# Substitutions in a minibinder designed against Maricaulis DinB

The target was the damage-inducible protein DinB from Maricaulis.

Target sequence: MRAHFLQLADYNGWANQRIYAATREIGAEARSRDIGAYFGSLQGTLTHILVADHLWMARLLEQPAPHARLDETPTADFEALWAARREQDAATRAFIAGLDDAAILADFDYKDMGGNPRTLPRRIILTHMFNHATHHRGQAHHQLTQLGLAEPPPLDLPYFVLDLV

Starting binder sequence: QNYDNLSDEAFLAYMYFEAMMPGFGDMYGKGHPLLNDEYSDEFLEKMFDFYDNADFSDPDFEEKLFKMMDELDEFLDYLKEKK

Backbone model:
Amino acid sequence: MRAHFLQLADYNGWANQRIYAATREIGAEARSRDIGAYFGSLQGTLTHILVADHLWMARLLEQPAPHARLDETPTADFEALWAARREQDAATRAFIAGLDDAAILADFDYKDMGGNPRTLPRRIILTHMFNHATHHRGQAHHQLTQLGLAEPPPLDLPYFVLDLV
Amino acid sequence: QNYDNLSDEAFLAYMYFEAMMPGFGDMYGKGHPLLNDEYSDEFLEKMFDFYDNADFSDPDFEEKLFKMMDELDEFLDYLKEKK
């Protein structure tokens, strides 16, 4: 149980470094261009992933919500965004490393953004965080192609597991 | 399919299996050098057949899944050594 989520956390960090490095490579104008994406730009898509992770991690750590909205832009500075991404990936891994299997399986009580009481097992919350990140990284990967990157980095799990790319 | 039919261990095993599959399909479709032999051809076919026929209500499903997961681990070790 715990080893599975540690592997997903390590994959998540690996995938994030690859997509952020590609996003830096294409340049400031391209990554900030409004291309009609749901979150406006490629950088907007990456910002959303981070904001969602911040909100879920704050719930899991029983801390105040650091953002008022899911569409918040905490920073327009790409290097600051990437530093915050690295910090959050390390925090997510450290959180999972501090759990045992019983804690991962257990129900967790929290409040949603509307202040409504909710209950989910931690395994479901963690699964959602990684699924959400993978979903939007898929969008970011496609957006890199739209912005002219000929060969965006492969992000499939076997590439990570086999230490390819 | 209803994931409530799966034990917690089987749920996580199936989620990992499902996450690995599309990537192997992509590598294979591009002719990746690690996947250019008969063993890889046979295993990937077996892997995709298992996915296409997965039935969480089958009383033997979890036994079949854990056997598939053991074979996947062997296949990954094979590819790591070949690399």

All structures and binding outcomes here were computed predictions, and none was checked by experiment.

## Gly23Ile and Met27Trp

The mutant carrying Gly23Ile and Met27Trp was predicted to bind far less strongly than the starting design, which remained the current lead. Both positions lay in the binder's first helix, where Gly23 had just grazed target Asp156 and Pro158, and Met27 had rested against target Tyr159 and Leu164. The mutant could not be placed reliably on the target, so its new contacts were unknown. Both substitutions added bulk, which made crowding a plausible cause, but either could have been responsible.

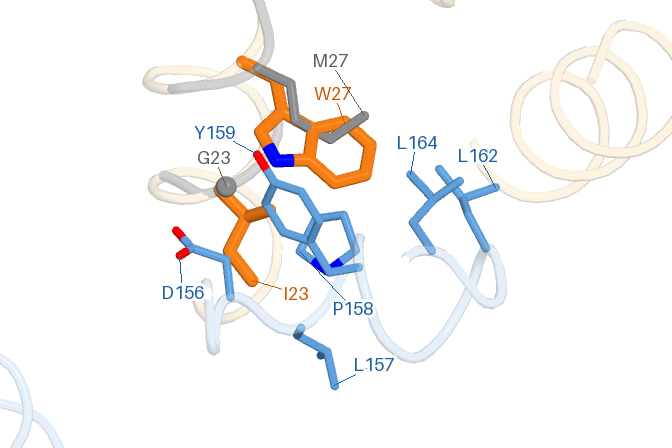
Met27Trp and Gly23Ile are overlaid on the earlier design's pose near target Asp156, Pro158, Tyr159 and Leu164, with old side chains gray, new ones orange and target residues blue. Only one of the repeated predictions is pictured each time, with dashes for its possible hydrogen bonds; the description keeps to bonds found in a majority of the models.

## Leu12Gln, Gly23Tyr and Lys83Asn

Predicted binding after Leu12Gln, Gly23Tyr and Lys83Asn was far worse than that of the current lead, and none was kept. Leu12, in the binder's first helix, had lain against target Met1, His4 and Phe5. The binder's terminal Lys83 had hydrogen-bonded to the backbone of target Leu162 and Asp163 and formed a salt bridge with the latter. No dependable complex emerged. Glycine has only a hydrogen for a side chain, so a tyrosine ring may not have fitted in its place, though the other substitutions clouded that reading.

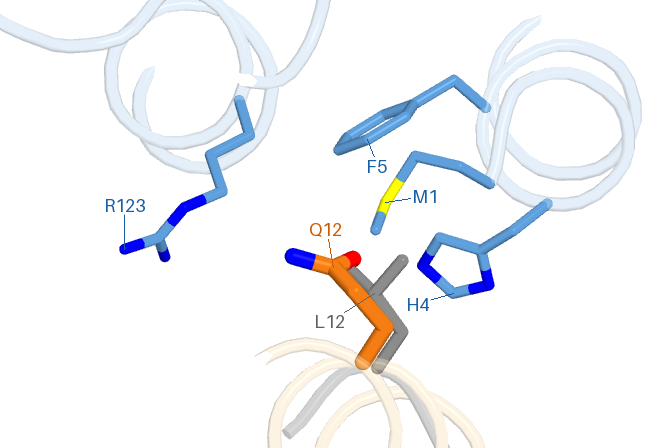
Leu12Gln is overlaid on the earlier design's pose beside target Met1, His4, Phe5 and Arg123.

## Met15Tyr, Ala19Tyr and Leu76Ile

With Met15Tyr, Ala19Tyr and Leu76Ile, modelled binding improved, and this mutant became the current lead. In the binder's first helix, Met15 had scarcely reached target Asn131, and Ala19 had only brushed target Leu157. The new Tyr15 packed against target Leu8 and Thr127 and hydrogen-bonded to the backbone of target Asn131, while Tyr19 met target Thr134 and Leu157. Tyrosine offers a broad ring tipped with a hydroxyl, which probably suited this partly polar, underfilled surface.

In the binder's third helix, Ile76 kept leucine's contact with target Val161 but not with Leu162. That target leucine also gained binder Phe24 as a partner and lost binder Lys80. The tyrosines seemed the likelier source of the gain, although no substitution was tested alone.

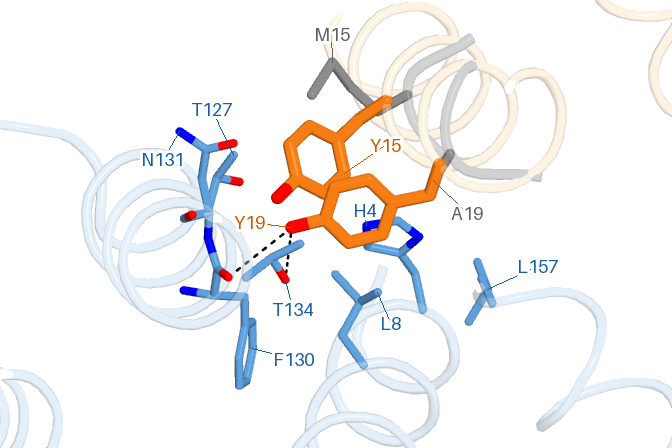
Ala19Tyr and Met15Tyr are shown with target Leu8, Thr127, Asn131, Thr134 and Leu157.

## His32Phe and Ile76Leu

The His32Phe and Ile76Leu mutant was classed as strongly reducing predicted affinity and was dropped. His32, in a binder loop, had made glancing contact with target Tyr159 and Leu164, and binder Ile76 had touched target Val161. The mutant had no trustworthy binding geometry. Because the starting design had accommodated leucine at position 76, suspicion fell more on the hydrophobic phenylalanine, but the contacts did not explain so large a loss.

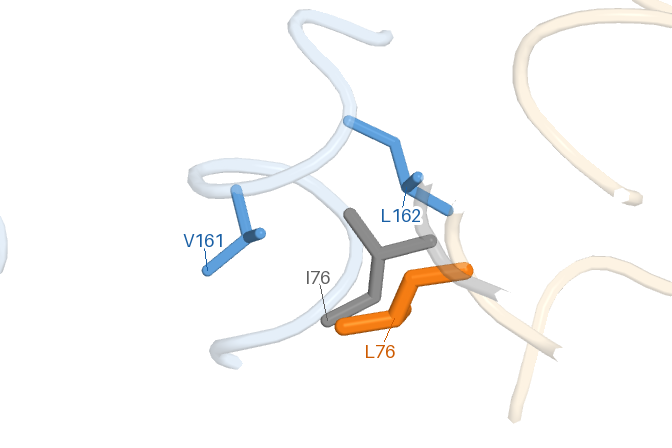
Ile76Leu is shown beside target Val161 and Leu162.

## Asp8Phe, Phe11Leu and Met20Arg

Following Asp8Phe, Phe11Leu and Met20Arg, the target was expected to be bound far more weakly than by the current lead, which stood. Along the binder's first helix, Asp8 had formed a salt bridge with target Arg123, Phe11 had covered target Ile124 and Thr127, and Met20 had nestled among target Leu157, Pro158 and Val161. The new contacts could not be established. Removing a charge pair, shrinking a packing group and pushing a charge into a hydrophobic patch could each have contributed.

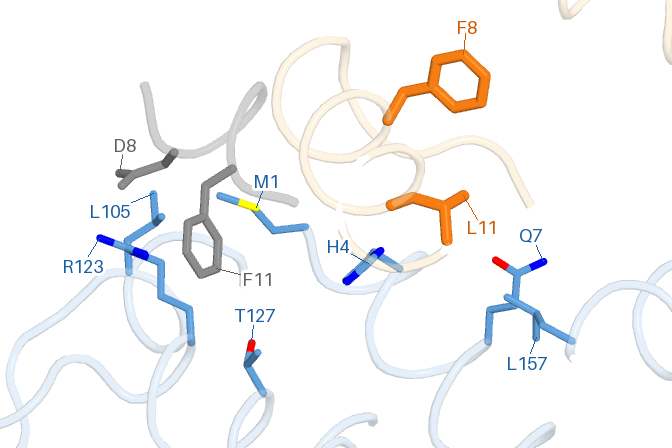
Asp8Phe and Phe11Leu are overlaid on the earlier design's pose near target Met1, Leu105, Arg123 and Thr127.

## Gly23Ser and Lys83Asn

The mutant with Gly23Ser and Lys83Asn was predicted to bind much less strongly than the current lead and was set aside. Binder Gly23 had sat close to target Asp156 and Pro158, while binder Lys83 had bonded to the backbone of target Leu162 and leaned on target Leu164. The resulting complex was too uncertain to interpret. Perhaps even serine was too large at position 23, or asparagine was too short to reach the target backbone.

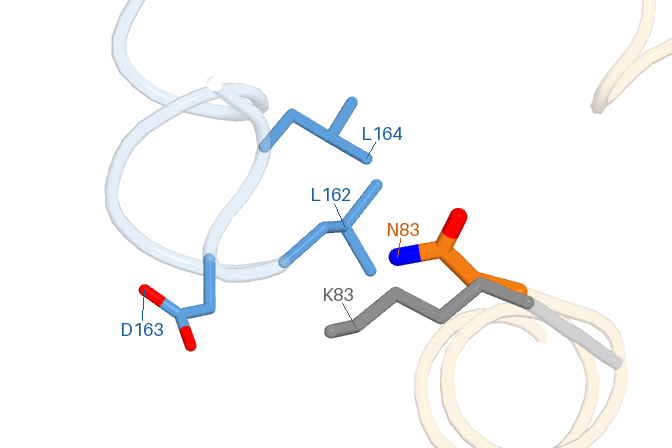
Lys83Asn is shown with target Leu162, Asp163 and Leu164.

## Leu12His, His32Asn, Asp41Glu and Lys83Gln

Computed binding after Leu12His, His32Asn, Asp41Glu and Lys83Gln was better than that of the current lead, and all four were carried forward. Binder His12 preserved leucine's packing against target Met1, His4 and Phe5, and added packing and a hydrogen bond with target Arg123. A polar ring plausibly suited this meeting of hydrophobic and charged groups.

Binder Gln83 retained the bond to the backbone of target Leu162, suggesting that this needed no positive charge, though it no longer packed against target Leu164. Binder Asn32 only skimmed that same Leu164, and position 41, in the second helix, had no lasting target contact before or after. Elsewhere, binder Asp26 gained a hydrogen bond to target Tyr159, and binder Met27 reached target Leu162. His12 offered the most direct explanation, but its share was not isolated.

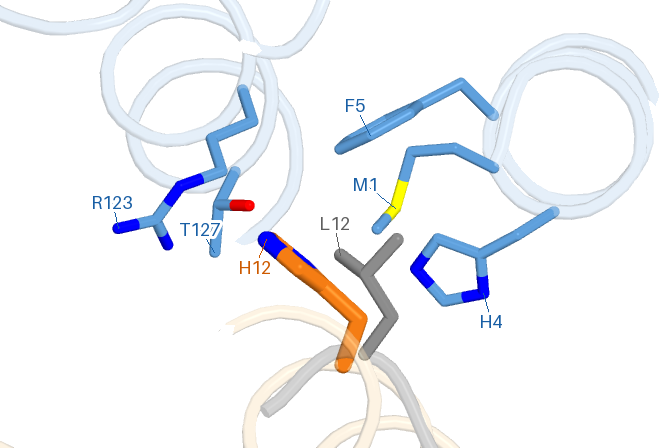
Leu12His is shown among target Met1, His4, Phe5, Arg123 and Thr127.

## Asp26His and Leu79Met

With Asp26His and Leu79Met, predicted binding improved, giving a new current lead. Asp26, in the binder's first helix, had held its negative charge near that of target Asp156. Histidine gave up the hydrogen bond to target Tyr159 and made one to target Asp156 instead. In the binder's third helix, Met79 contacted target Leu162 just as leucine had, while binder Met27 lost its contact there. Turning a repulsion into a hydrogen bond was the more probable benefit.

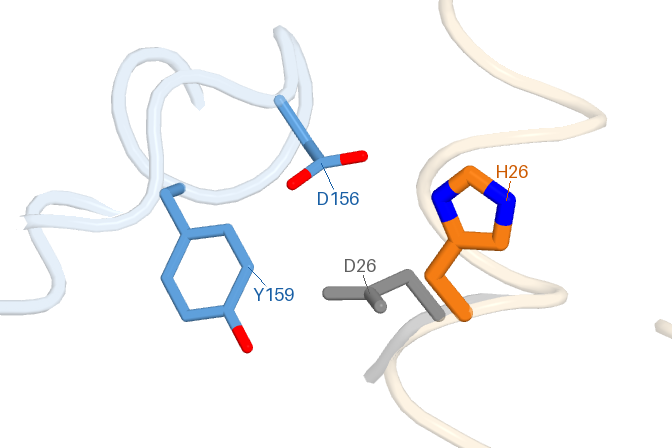
Asp26His is shown beside target Asp156 and Tyr159.

## His12Glu, Tyr15Phe and Ile76Tyr

The combination of His12Glu, Tyr15Phe and Ile76Tyr was classed as sharply lowering predicted affinity and was not retained. Binder His12 had linked the target's first few residues with its Arg123, binder Tyr15 had lain against target Leu8 and Thr127, and binder Ile76 against target Val161. The substitutions introduced a charge, removed a hydroxyl and added a large ring, respectively. Without a credible model of the complex, their effects could not be separated.

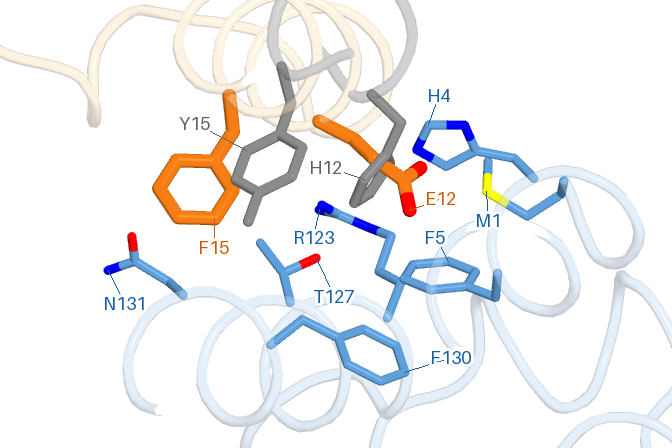
His12Glu and Tyr15Phe are shown with target His4, Phe5, Arg123, Thr127 and Asn131.

## Gly23Arg and Met79Thr

Following Gly23Arg and Met79Thr, the target was expected to be held far less well, so the current lead was unchanged. Binder Gly23 had lightly touched target Asp156 and Pro158, and binder Met79 had covered target Leu162. Arginine might have paired with the aspartate, yet no convincing bound arrangement appeared. Every replacement of Gly23 had now accompanied a large loss, which suggested a shortage of room, although the short, polar threonine could also have weakened packing.

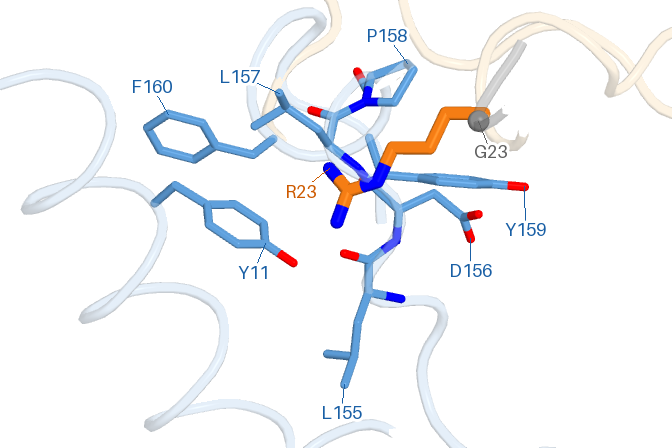
Gly23Arg is overlaid on the earlier design's pose near target Asp156, Leu157, Pro158 and Tyr159.

## Pro22Asn and Met79Leu

The mutant bearing Pro22Asn and Met79Leu was predicted to bind more strongly than the current lead and replaced it. Binder position 22 made no persistent target contact with either side chain, the restored Leu79 still met target Leu162, and binder Phe24 lost its contact with that residue. These contacts did not account for the gain. Proline lacks the backbone hydrogen that helices use for bonding, so removing it may have eased the first helix. The return to leucine also hinted that Asp26His had driven the earlier improvement.

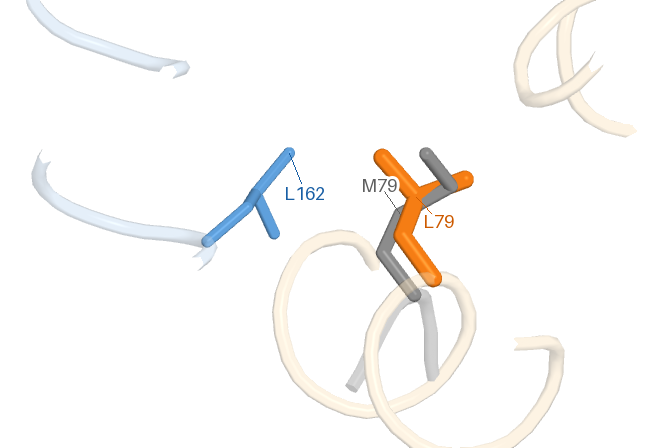
Met79Leu is shown against target Leu162.

## His12Asp, Tyr19Ala and Lys46Glu

Modelled binding after His12Asp, Tyr19Ala and Lys46Glu was worse than that of the current lead, and the mutant was discarded. Binder Asp12 still touched target Met1 and His4 but lost target Phe5 and Arg123. Binder Ala19 kept target Leu157 but lacked the hydrogen bond that tyrosine had by then formed with target Asn131. Position 46, in the binder's second helix, stayed out of steady contact.

Nearby, binder Tyr15 exchanged target Thr127 for His4, while binder Asp8 and Tyr16 picked up target Met1 and Gln7, respectively. These adjustments apparently failed to make up for the two shortened side chains.

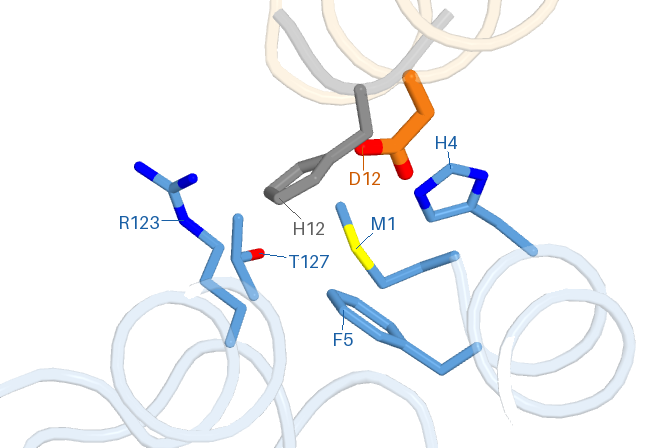
His12Asp is shown with target Met1, His4, Phe5, Arg123 and Thr127.

## His12Gln and Leu34Thr

With His12Gln and Leu34Thr, predicted binding was essentially unaffected, and the current lead was kept. Binder Gln12 packed against target Met1, His4 and Phe5, as histidine had, and hydrogen-bonded to target His4 and Thr127 as well as Arg123. In the binder's loop, Leu34 had rested on target Leu164, whereas threonine only grazed it and target Leu162. Glutamine therefore looked a workable substitute for histidine, although a gain there might have masked a loss in the loop.

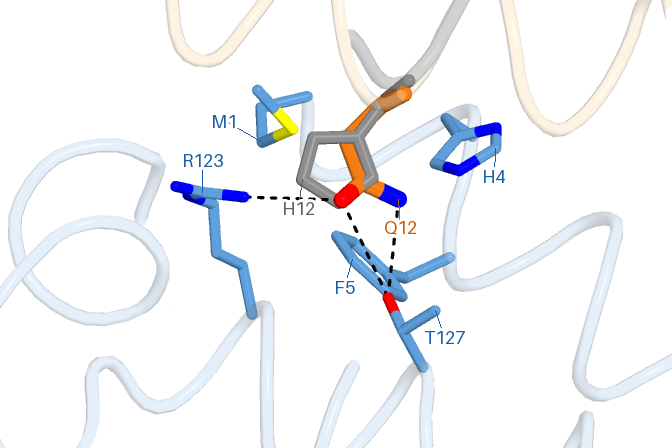
His12Gln is shown among target Met1, His4, Phe5, Arg123 and Thr127.

## His12Val and Tyr15Glu

The His12Val and Tyr15Glu mutant was classed as greatly reducing computed affinity and went no further. Binder Val12 reached target Met1 and His4 but no longer Phe5 or Arg123. Binder Glu15 gave up tyrosine's packing against target Leu8 and Thr127, making only faint contact with target His4 and Thr127. Valine was probably too short and could offer no side-chain hydrogen bond, while a carboxylate seemed a poor replacement for a ring beside leucine.

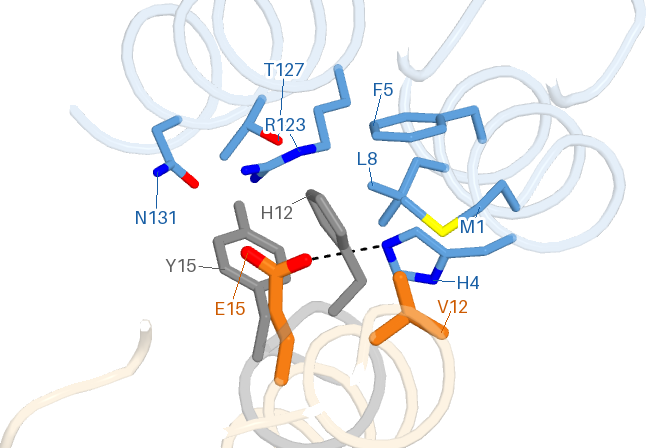
His12Val and Tyr15Glu are shown with target Met1, His4, Phe5, Leu8, Arg123 and Thr127.

## Asp8Gly and Met20His

Following Asp8Gly and Met20His, the target was expected to be bound far more poorly than by the current lead, and neither was adopted. Binder Asp8 had touched target Leu105 and paired with target Arg123, while binder Met20 had fitted against target Leu157, Pro158 and Val161. The mutant's placement was unresolved. Glycine could not form the salt bridge and may have loosened the helix, and histidine probably matched the hydrophobic patch less well than flexible methionine. These two positions only ever changed together, so their individual importance stayed open.

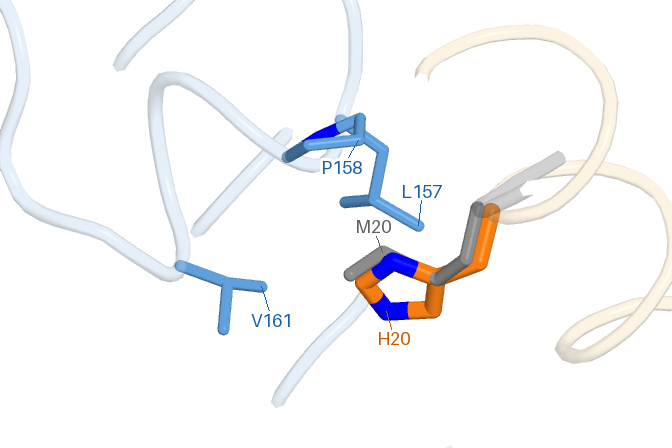
Met20His is shown beside target Leu157, Pro158 and Val161.

## The final design and what DinB wants from a binder

The best design was the lead established by Pro22Asn and Met79Leu, which had a confidently modelled interface and was predicted to bind far better than the start. Overall it carried Leu12His, Met15Tyr, Ala19Tyr, Pro22Asn, Asp26His, His32Asn, Asp41Glu, Leu76Ile and Lys83Gln.

Final binder sequence: QNYDNLSDEAFHAYYYFEYMMNGFGHMYGKGNPLLNDEYSEEFLEKMFDFYDNADFSDPDFEEKLFKMMDELDEFIDYLKEKQ

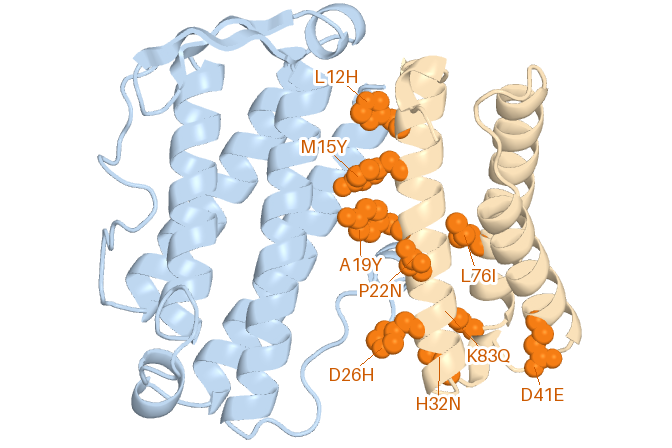
The whole final complex is shown with the target pale blue, the binder pale orange and the side chains that differ from the start as orange spheres.

The predictions favored an interface carried mainly by the binder's first helix, though each preference was inferred from combined substitutions. They favored aspartate at position 8 opposite target Arg123, histidine or glutamine at 12 to both pack and hydrogen-bond, and tyrosines at 15 and 19 to cover target Leu8, Thr127, Asn131 and Leu157. At 26 they preferred a hydrogen-bond donor to an acid facing target Asp156.

The target's largely hydrophobic stretch from Leu157 to Leu164 was best matched by nonpolar or aromatic side chains: binder Tyr16, Met20, Phe24 and Met27, supported by Leu34 in the loop and Ile76 and Leu79 in the third helix. Binder Lys80 added packing, and a long polar residue at 83 reached the target backbone.

The predictions argued against replacing binder Gly23, shortening the side chains at 12 or 19, placing acids at 12 or 15, and losing the salt bridge at 8 while making position 20 polar or charged.